User: The target is a TubC N-terminal docking domain-containing protein from Pseudomonadota: MNAIEIIKELRGQNFTVKADGDYLELSPPEKITDELINRLKKHKPAIIAELKREERRNKVLAILADNPSTSRAIIADVDSDPDNVILTIAIRDQYSFEMTIPKAKYDAFILLELIEKGSLQ
The starting binder is a nanobody: QVQLQESGGGLVQAGGSLRLSCTYSGQSFSKTNMGWFRQAPGKERETVATIRAYGGSTQYADAVKGRFTISRDNAKDTVYLEMNSLKPEDTAVYYCASWSPSRVDFGPSNWGQGTQVTVSS

Folding the sequences together gives this model.
């Protein structure tokens, strides 16, 4: 069972699932069992990564929602990975995706030019 | 603000027993996960035993199973570690710790000052 399926299962059981840095948090806490804790330990890094991916996707989609004349939106996450920048790109009415760029090769000026050609407003 | 104070450490002969206590100063003790950790000289701090807030479920390191018992008294805002059949390898500074019950793993956010336990052969 992959991280996406685990998150969906937990939400189907009425858990709120959050990442706080490197920690996985569930609410309400009184429903957390030892079996659940042991099951989630093996998948914790993958679950946290997927939760952060969801957050990035939701942010970029919110930019499109707030800017109806814009065909594309992009955000950069410089904090989640010490060695990489994670770019999240959404194309209106089509799809969203992520790219990972090593920080040594990241050029914020080139990225700004790509955003301007896509226009956020 | 959470403060934790350990007591009950000391010198004991192998095969002997000790009871450690940790008083919790702060709000919502009954809703807080508690645990005992230990650090021997030259070694990393390791988990000894944990007790969850809701349901009070406990977990133990393999090295102490059957010999140590963690318990809590929510009326006194105190967590205990009953240590029986002590061995020289149990010699360490023992720390009390607490963390949010929403955290799935052992991610302590508050620590006591520690109490020395020395088991002579």
């Amino acid at each position: 069972m992959n991280a996406i399926e685990i998150i969906k299962e937990l939400r189907g059981q009425n858990f709120t699932v959050k990442a706080d840095g490197d920690y996985l948090e569930l609410s309400p806490p009184e429903k957390i069992t030892d079996e659940l804790i042991n099951r989630l330990k093996k998948h914790k890094p993958a679950i946290i990564a997927e939760l952060k991916r969801e957050e990035r996707r939701n942010k970029v989609l919110a930019i499109l929602a707030d800017n109806p004349s814009t065909s594309r939106a992009i955000i950069a996450d410089v904090d989640s990975d010490p060695d990489n920048v994670i770019l999240t790109i959404a194309i209106r009415d089509q799809y969203s995706f992520e790219m990972t760029i090593p920080k040594a090769k990241y050029d914020a000026f080139i990225l700004l030019e790509l955003i301007e050609k896509g226009s956020l407003q | 603000q959470v403060q934790l104070q350990e007591s009950g450490g000391g010198l004991v002969q192998a095969g002997g027993s000790l009871r450690l206590s940790c008083t919790y100063s702060g709000q919502s003790f009954s809703k807080t996960n508690m645990g005992w950790f230990r650090q021997a000289p030259g070694k990393e701090r390791e988990t000894v035993a944990t007790i969850r807030a809701y349901g009070g479920s406990t977990q133990y390191a393999d090295a102490v199973k059957g010999r140590f018992t963690i318990s809590r008294d929510n009326a006194k805002d105190t967590v205990y570690l009953e240590m029986n059949s002590l061995k020289p390898e149990d010699t360490a500074v023992y720390y009390c710790a607490s963390w949010s019950p929403s955290r799935v793993d052992f991610g302590p956010s508050n620590w006591g000052q520690g109490t020395q336990v020395t088991v002579s052969s």
Where do they meet?

Advisor: The binder's CDR3 runs along the target's Y23–L26 strand and reaches I37, L40 and K44 on a helix, while CDR2 lies near P29, E30 and D34. Numbering is sequential along each chain: here, residues 20–44 are the target's and those from 52 up are the binder's. Structures are computed rather than measured, and every effect comes from comparing predicted interfaces.

User: Should I prioritize S102→G when choosing binders to make?

Advisor: There is no particular reason to, as predicted binding is about unchanged. This CDR3 position loses a side-chain hydrogen bond to the target's L26 but keeps the one between their backbones, so the hydroxyl looks dispensable. The starting design remains the parent.

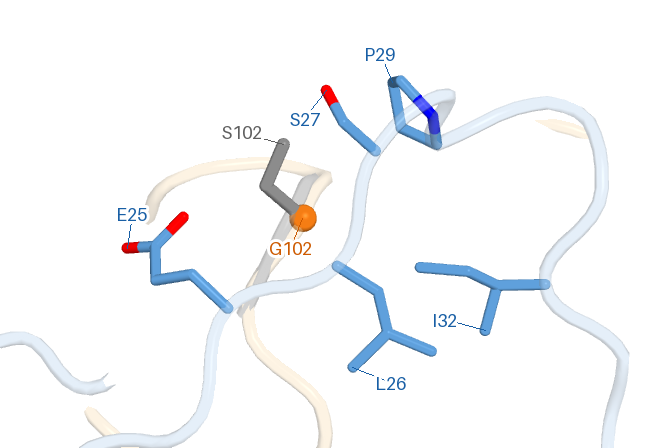
S102→G beside the target's E25, L26 and P29, with the old side chain gray, the new one orange and target residues blue. These views use one predicted model apiece and draw its polar contacts as dashes; the discussion ignores those that don't recur across predictions.

User: Consider S57→Y + S102→M. Does it raise, lower or preserve binding?

Advisor: It raises predicted binding, and this design becomes the parent. In CDR2, Y57 rests against the target's D34 where serine made a hydrogen bond. M102 keeps the backbone bond and spreads over E25, L26, S27 and P29. Either added surface could be responsible.

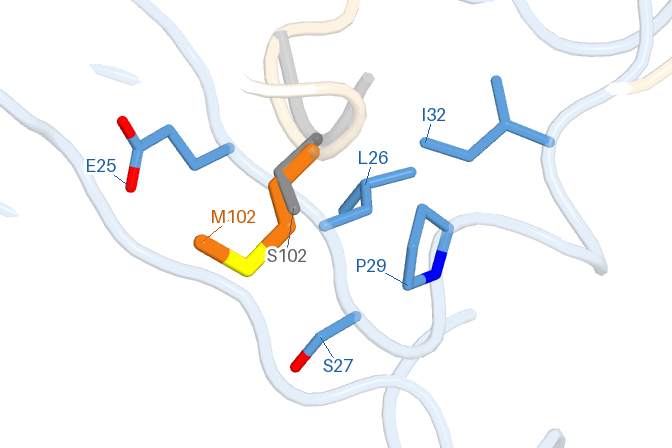
S102→M with the target's E25, L26, S27 and P29.

User: Which binds more tightly, the Y54→S variant or the parent?

Advisor: The parent, by a wide predicted margin. Y54 in CDR2 covers the target's P29 and E30, and with serine the model finds no reliable placement for the binder. Serine is probably too small to replace a ring lying against proline.

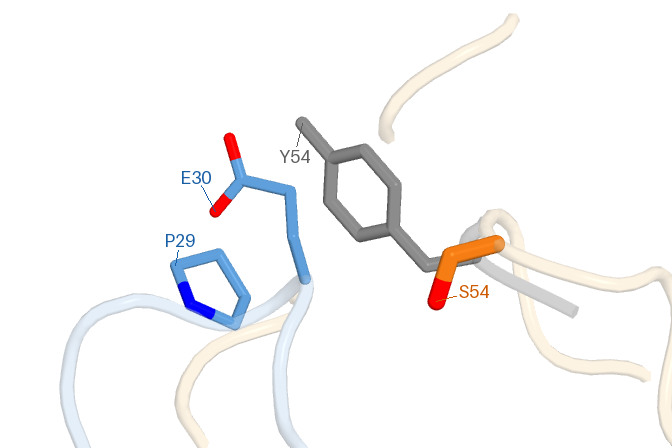
Y54→S near the target's P29 and E30.

User: Does Y57→H + M102→V + V104→W help or hurt?

Advisor: It hurts badly in the prediction, leaving the binding mode uncertain. V104 sits among the target's L24, L26 and I37 while pairing with the L24 backbone. Tryptophan may overfill that space, though the other changes could contribute.

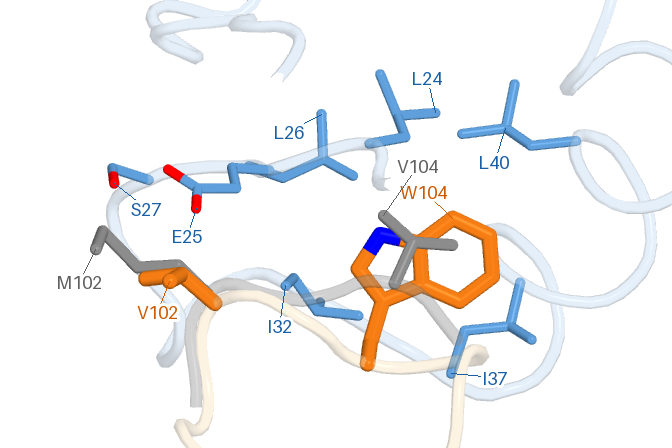
V104→W + M102→V among the target's L24, L26, I37 and L40.

User: Does D105→A + G107→T improve complementarity?

Advisor: No, predicted binding worsens sharply, and no dependable complex emerges. Alanine cannot make D105's salt bridge to the target's K44, and threonine adds bulk where G107 only grazes Y23. The lost charge is a plausible cause, but is not isolated.

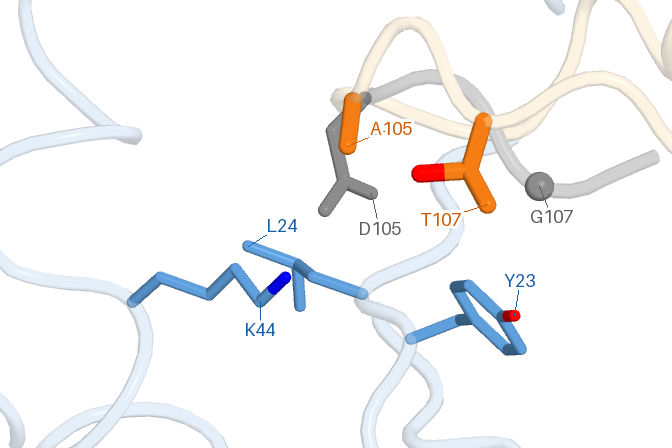
D105→A + G107→T near the target's Y23, L24 and K44.

User: Is binding increased, decreased or unchanged with R103→Y + V104→I + G107→K?

Advisor: Increased, by prediction, making this the new parent. Y103 replaces salt bridges to the target's D20 and E25 with hydrogen bonds, and lies against both and Y23. I104 trades contact with L26 for L40, K107 leans on Y23, and D105 gains a salt bridge to K41. No single change can claim the gain.

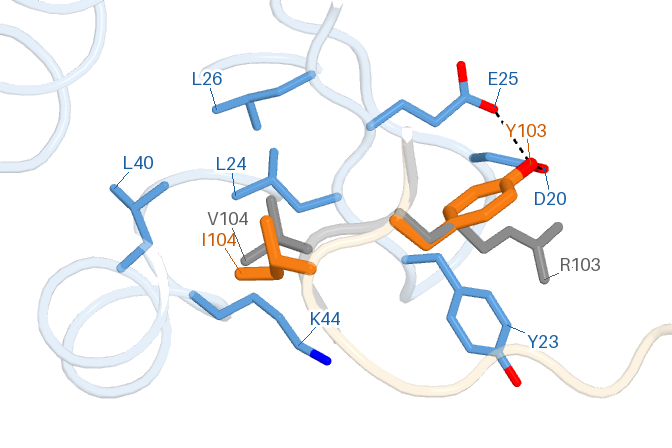
V104→I + R103→Y with the target's D20, Y23, E25 and L40.

User: Should I prioritize M102→G?

Advisor: Yes, binding is predicted to rise, and the change is carried forward. Glycine gives up contact with the target's P29 but keeps the L26 backbone bond, while I104 now also reaches L26, I32 and K41. Glycine made no clear difference in place of the original serine, so the benefit may come from removing methionine's bulk beside the new neighbors.

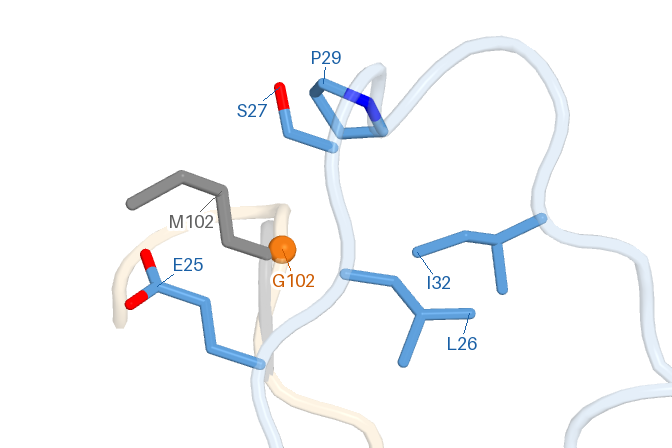
M102→G beside the target's L26, P29 and I32.

User: Consider Y57→S. What does it do to binding?

Advisor: It lowers predicted binding. Serine regains its hydrogen bond to the target's D34 but loses the ring's contact with T33 and D34, and the binder's Q59 loses a hydrogen bond to K41. Broad contact seems worth more here than one polar bond, so Y57 stays.

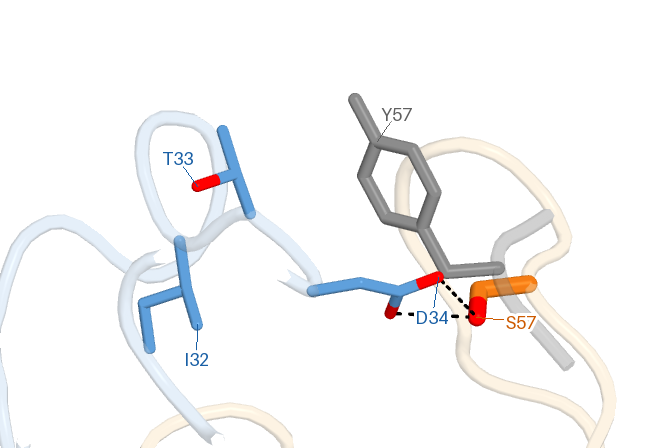
Y57→S next to the target's T33 and D34.

User: Compare Y54→F + Y103→R with the parent. Which binds more tightly?

Advisor: The parent is predicted to, by far. F54 still covers the target's P29 and E30. R103 forms salt bridges with D20 and E25 but no longer nestles against them, and I104 and D105 lose K41. That points toward position 103, without clearing F54.

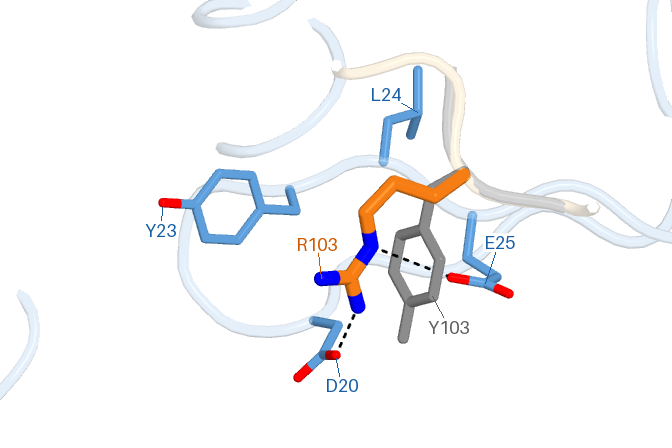
Y103→R facing the target's D20, Y23 and E25.

User: Does Y103→Q help or hurt?

Advisor: It hurts predicted binding severely. Glutamine only brushes the target's strand, the hydrogen bonds to D20 and E25 vanish, and Q59 and D105 lose their bonds to K41. This lone change suggests that polarity cannot substitute for tyrosine's shape and reach.

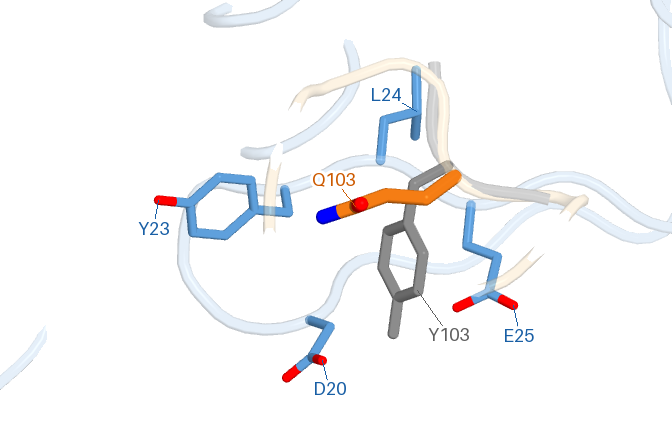
Y103→Q facing the target's D20, Y23, L24 and E25.

User: Does Y103→W + F106→I + K107→N improve the fit?

Advisor: No, modelled binding worsens. W103 covers the target's strand but lacks tyrosine's hydrogen bonds. N107 still touches Y23 but loses the salt bridge that K107 makes to D20 in this parent. Position 106 barely meets the target either way, so the lost polar bonds are the likelier cause.

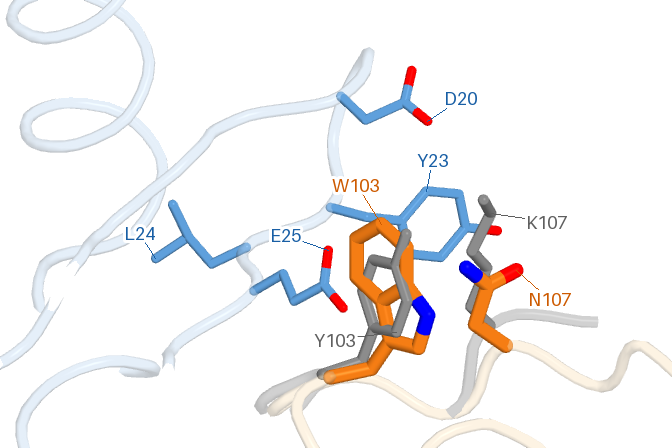
Y103→W + K107→N near the target's D20, Y23 and E25.

User: How would you classify binding with Y57→S + Y103→R + F106→G?

Advisor: Greatly decreased, in the prediction. S57 gives up the target's T33, R103 bridges to D20 without bonding to E25, and K107 loses its own D20 bridge. G106 makes little contact, like phenylalanine, but might loosen the loop.

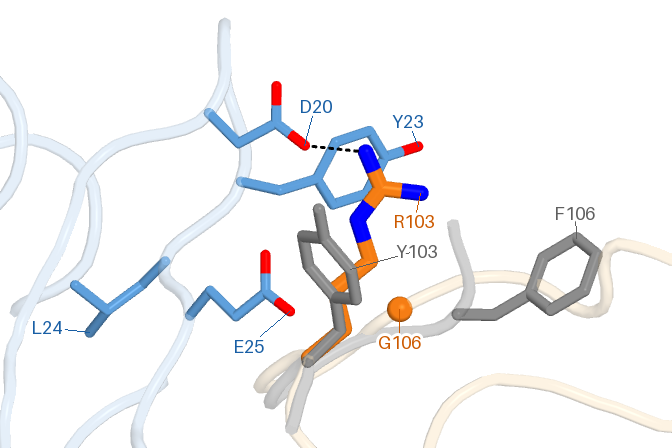
Y103→R + F106→G near the target's D20, Y23 and E25.

User: Is Y103→H + I104→W worth prioritizing?

Advisor: No, expected binding falls steeply, and the model cannot settle on a complex. Histidine has less reach toward the target's D20 and E25, and tryptophan may crowd the hydrophobic pocket that I104 occupies. Their effects cannot be separated.

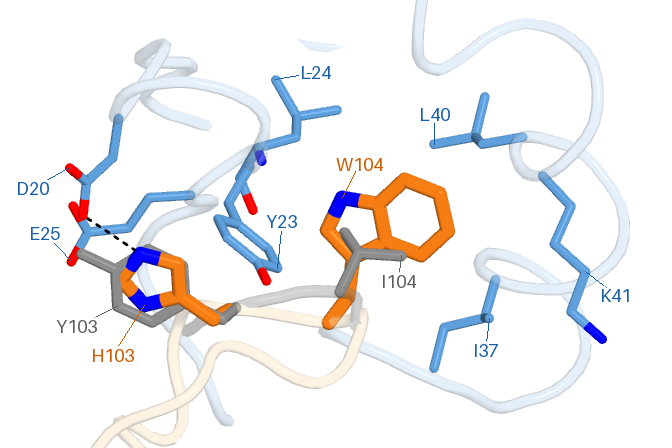
I104→W + Y103→H with the target's D20, E25, I37 and L40.

User: Consider Y103→F + I104→Y. Is binding raised, lowered or preserved?

Advisor: It is predicted to be much lower. F103 lies on the target's strand but has no hydroxyl for D20 and E25. Y104 touches much of the pocket yet loses the backbone bond to L24, suggesting that a ring disturbs the strand pairing.

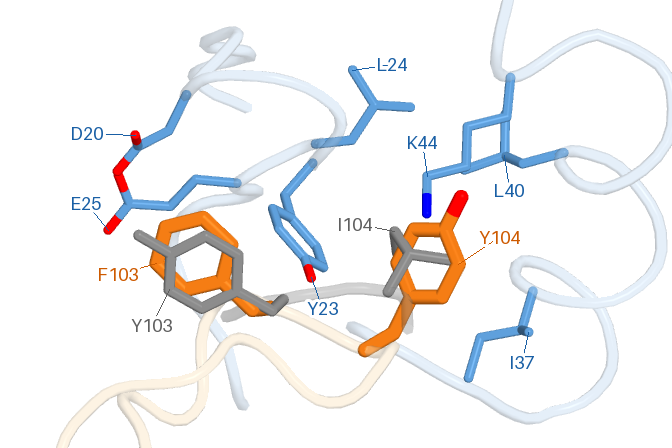
I104→Y + Y103→F with the target's D20, L24, E25 and I37.

User: Between Y54→M and the parent, which binds more tightly?

Advisor: The model favors the parent. Methionine keeps contact with the target's E30 but loses P29, and Y57 shifts from T33 toward I37 and N38. The drop is smaller than with serine in an earlier parent, consistent with methionine partly replacing the ring.

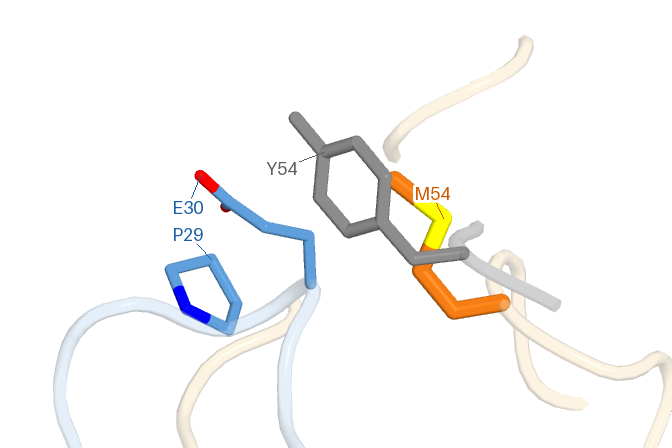
Y54→M near the target's P29 and E30.

User: Does T58→S + D105→V + F106→Y help or hurt?

Advisor: It hurts greatly by prediction, with no trustworthy docked arrangement. Valine cannot form D105's salt bridges to the target's K41 and K44. T58 and F106 hardly touch the target, so the missing charge is the leading suspect.

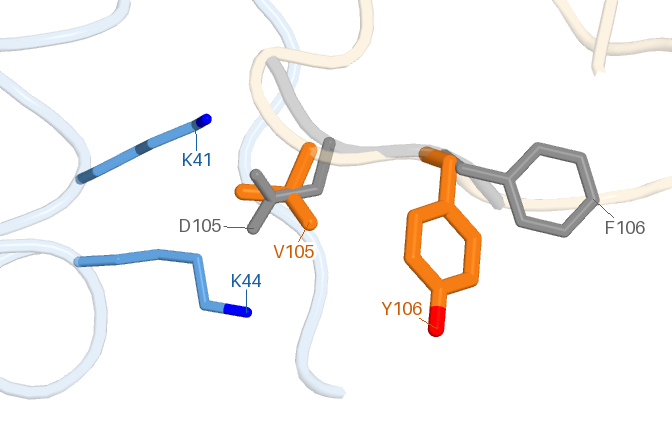
D105→V + F106→Y near the target's K41 and K44.

User: Does Y57→D + T58→P improve complementarity?

Advisor: No, computed binding worsens. D57 replaces the ring with a negative charge close to the target's D34, which probably repels it. P58 makes no consistent contact and may strain the backbone.

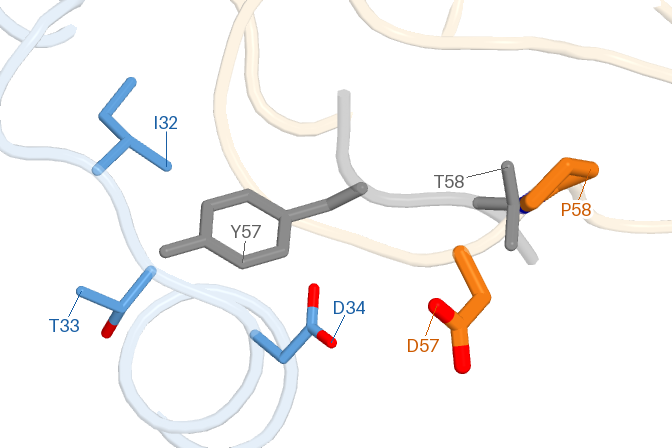
Y57→D + T58→P near the target's T33 and D34.

User: Which design is best overall?

Advisor: The one carrying S57→Y + S102→G + R103→Y + V104→I + G107→K. Its predicted binding is far better than the start's, though its modelled interface is only moderately confident.
Its sequence is: QVQLQESGGGLVQAGGSLRLSCTYSGQSFSKTNMGWFRQAPGKERETVATIRAYGGYTQYADAVKGRFTISRDNAKDTVYLEMNSLKPEDTAVYYCASWSPGYIDFKPSNWGQGTQVTVSS

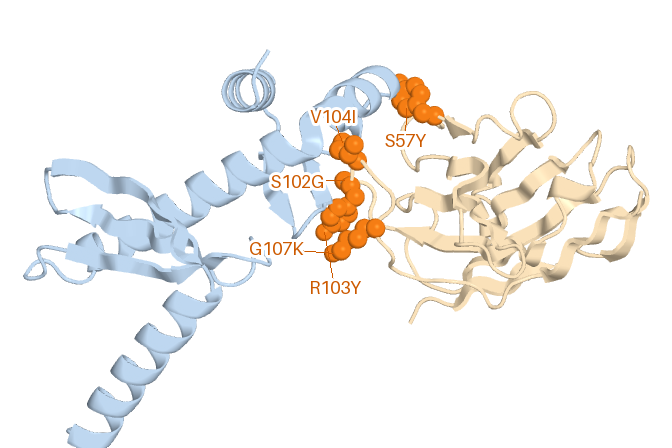
The final complex, with the target pale blue, the binder pale orange and side chains that differ from the start as orange spheres.

User: What does this target want from a binder?

Advisor: The predictions favor a CDR3 that pairs with the target's L24 and L26 backbone through positions 104 and 102, with glycine at 102 in the final context. Tyrosine at 103 combines a flat surface against Y23 with hydrogen bonds to D20 and E25. In CDR2, tyrosines at 54 and 57 cover P29–E30 and T33–D34.

With less certainty, because they only change alongside other positions, the predictions favor a branched aliphatic residue at 104 for the pocket around L24, L26, I37 and L40, an acid at 105 for K41 and K44, and lysine at 107 near D20 and Y23.

They argue against replacing any of the three tyrosines, putting large rings at 104, removing the charge at 105, or placing an acid beside the target's D34.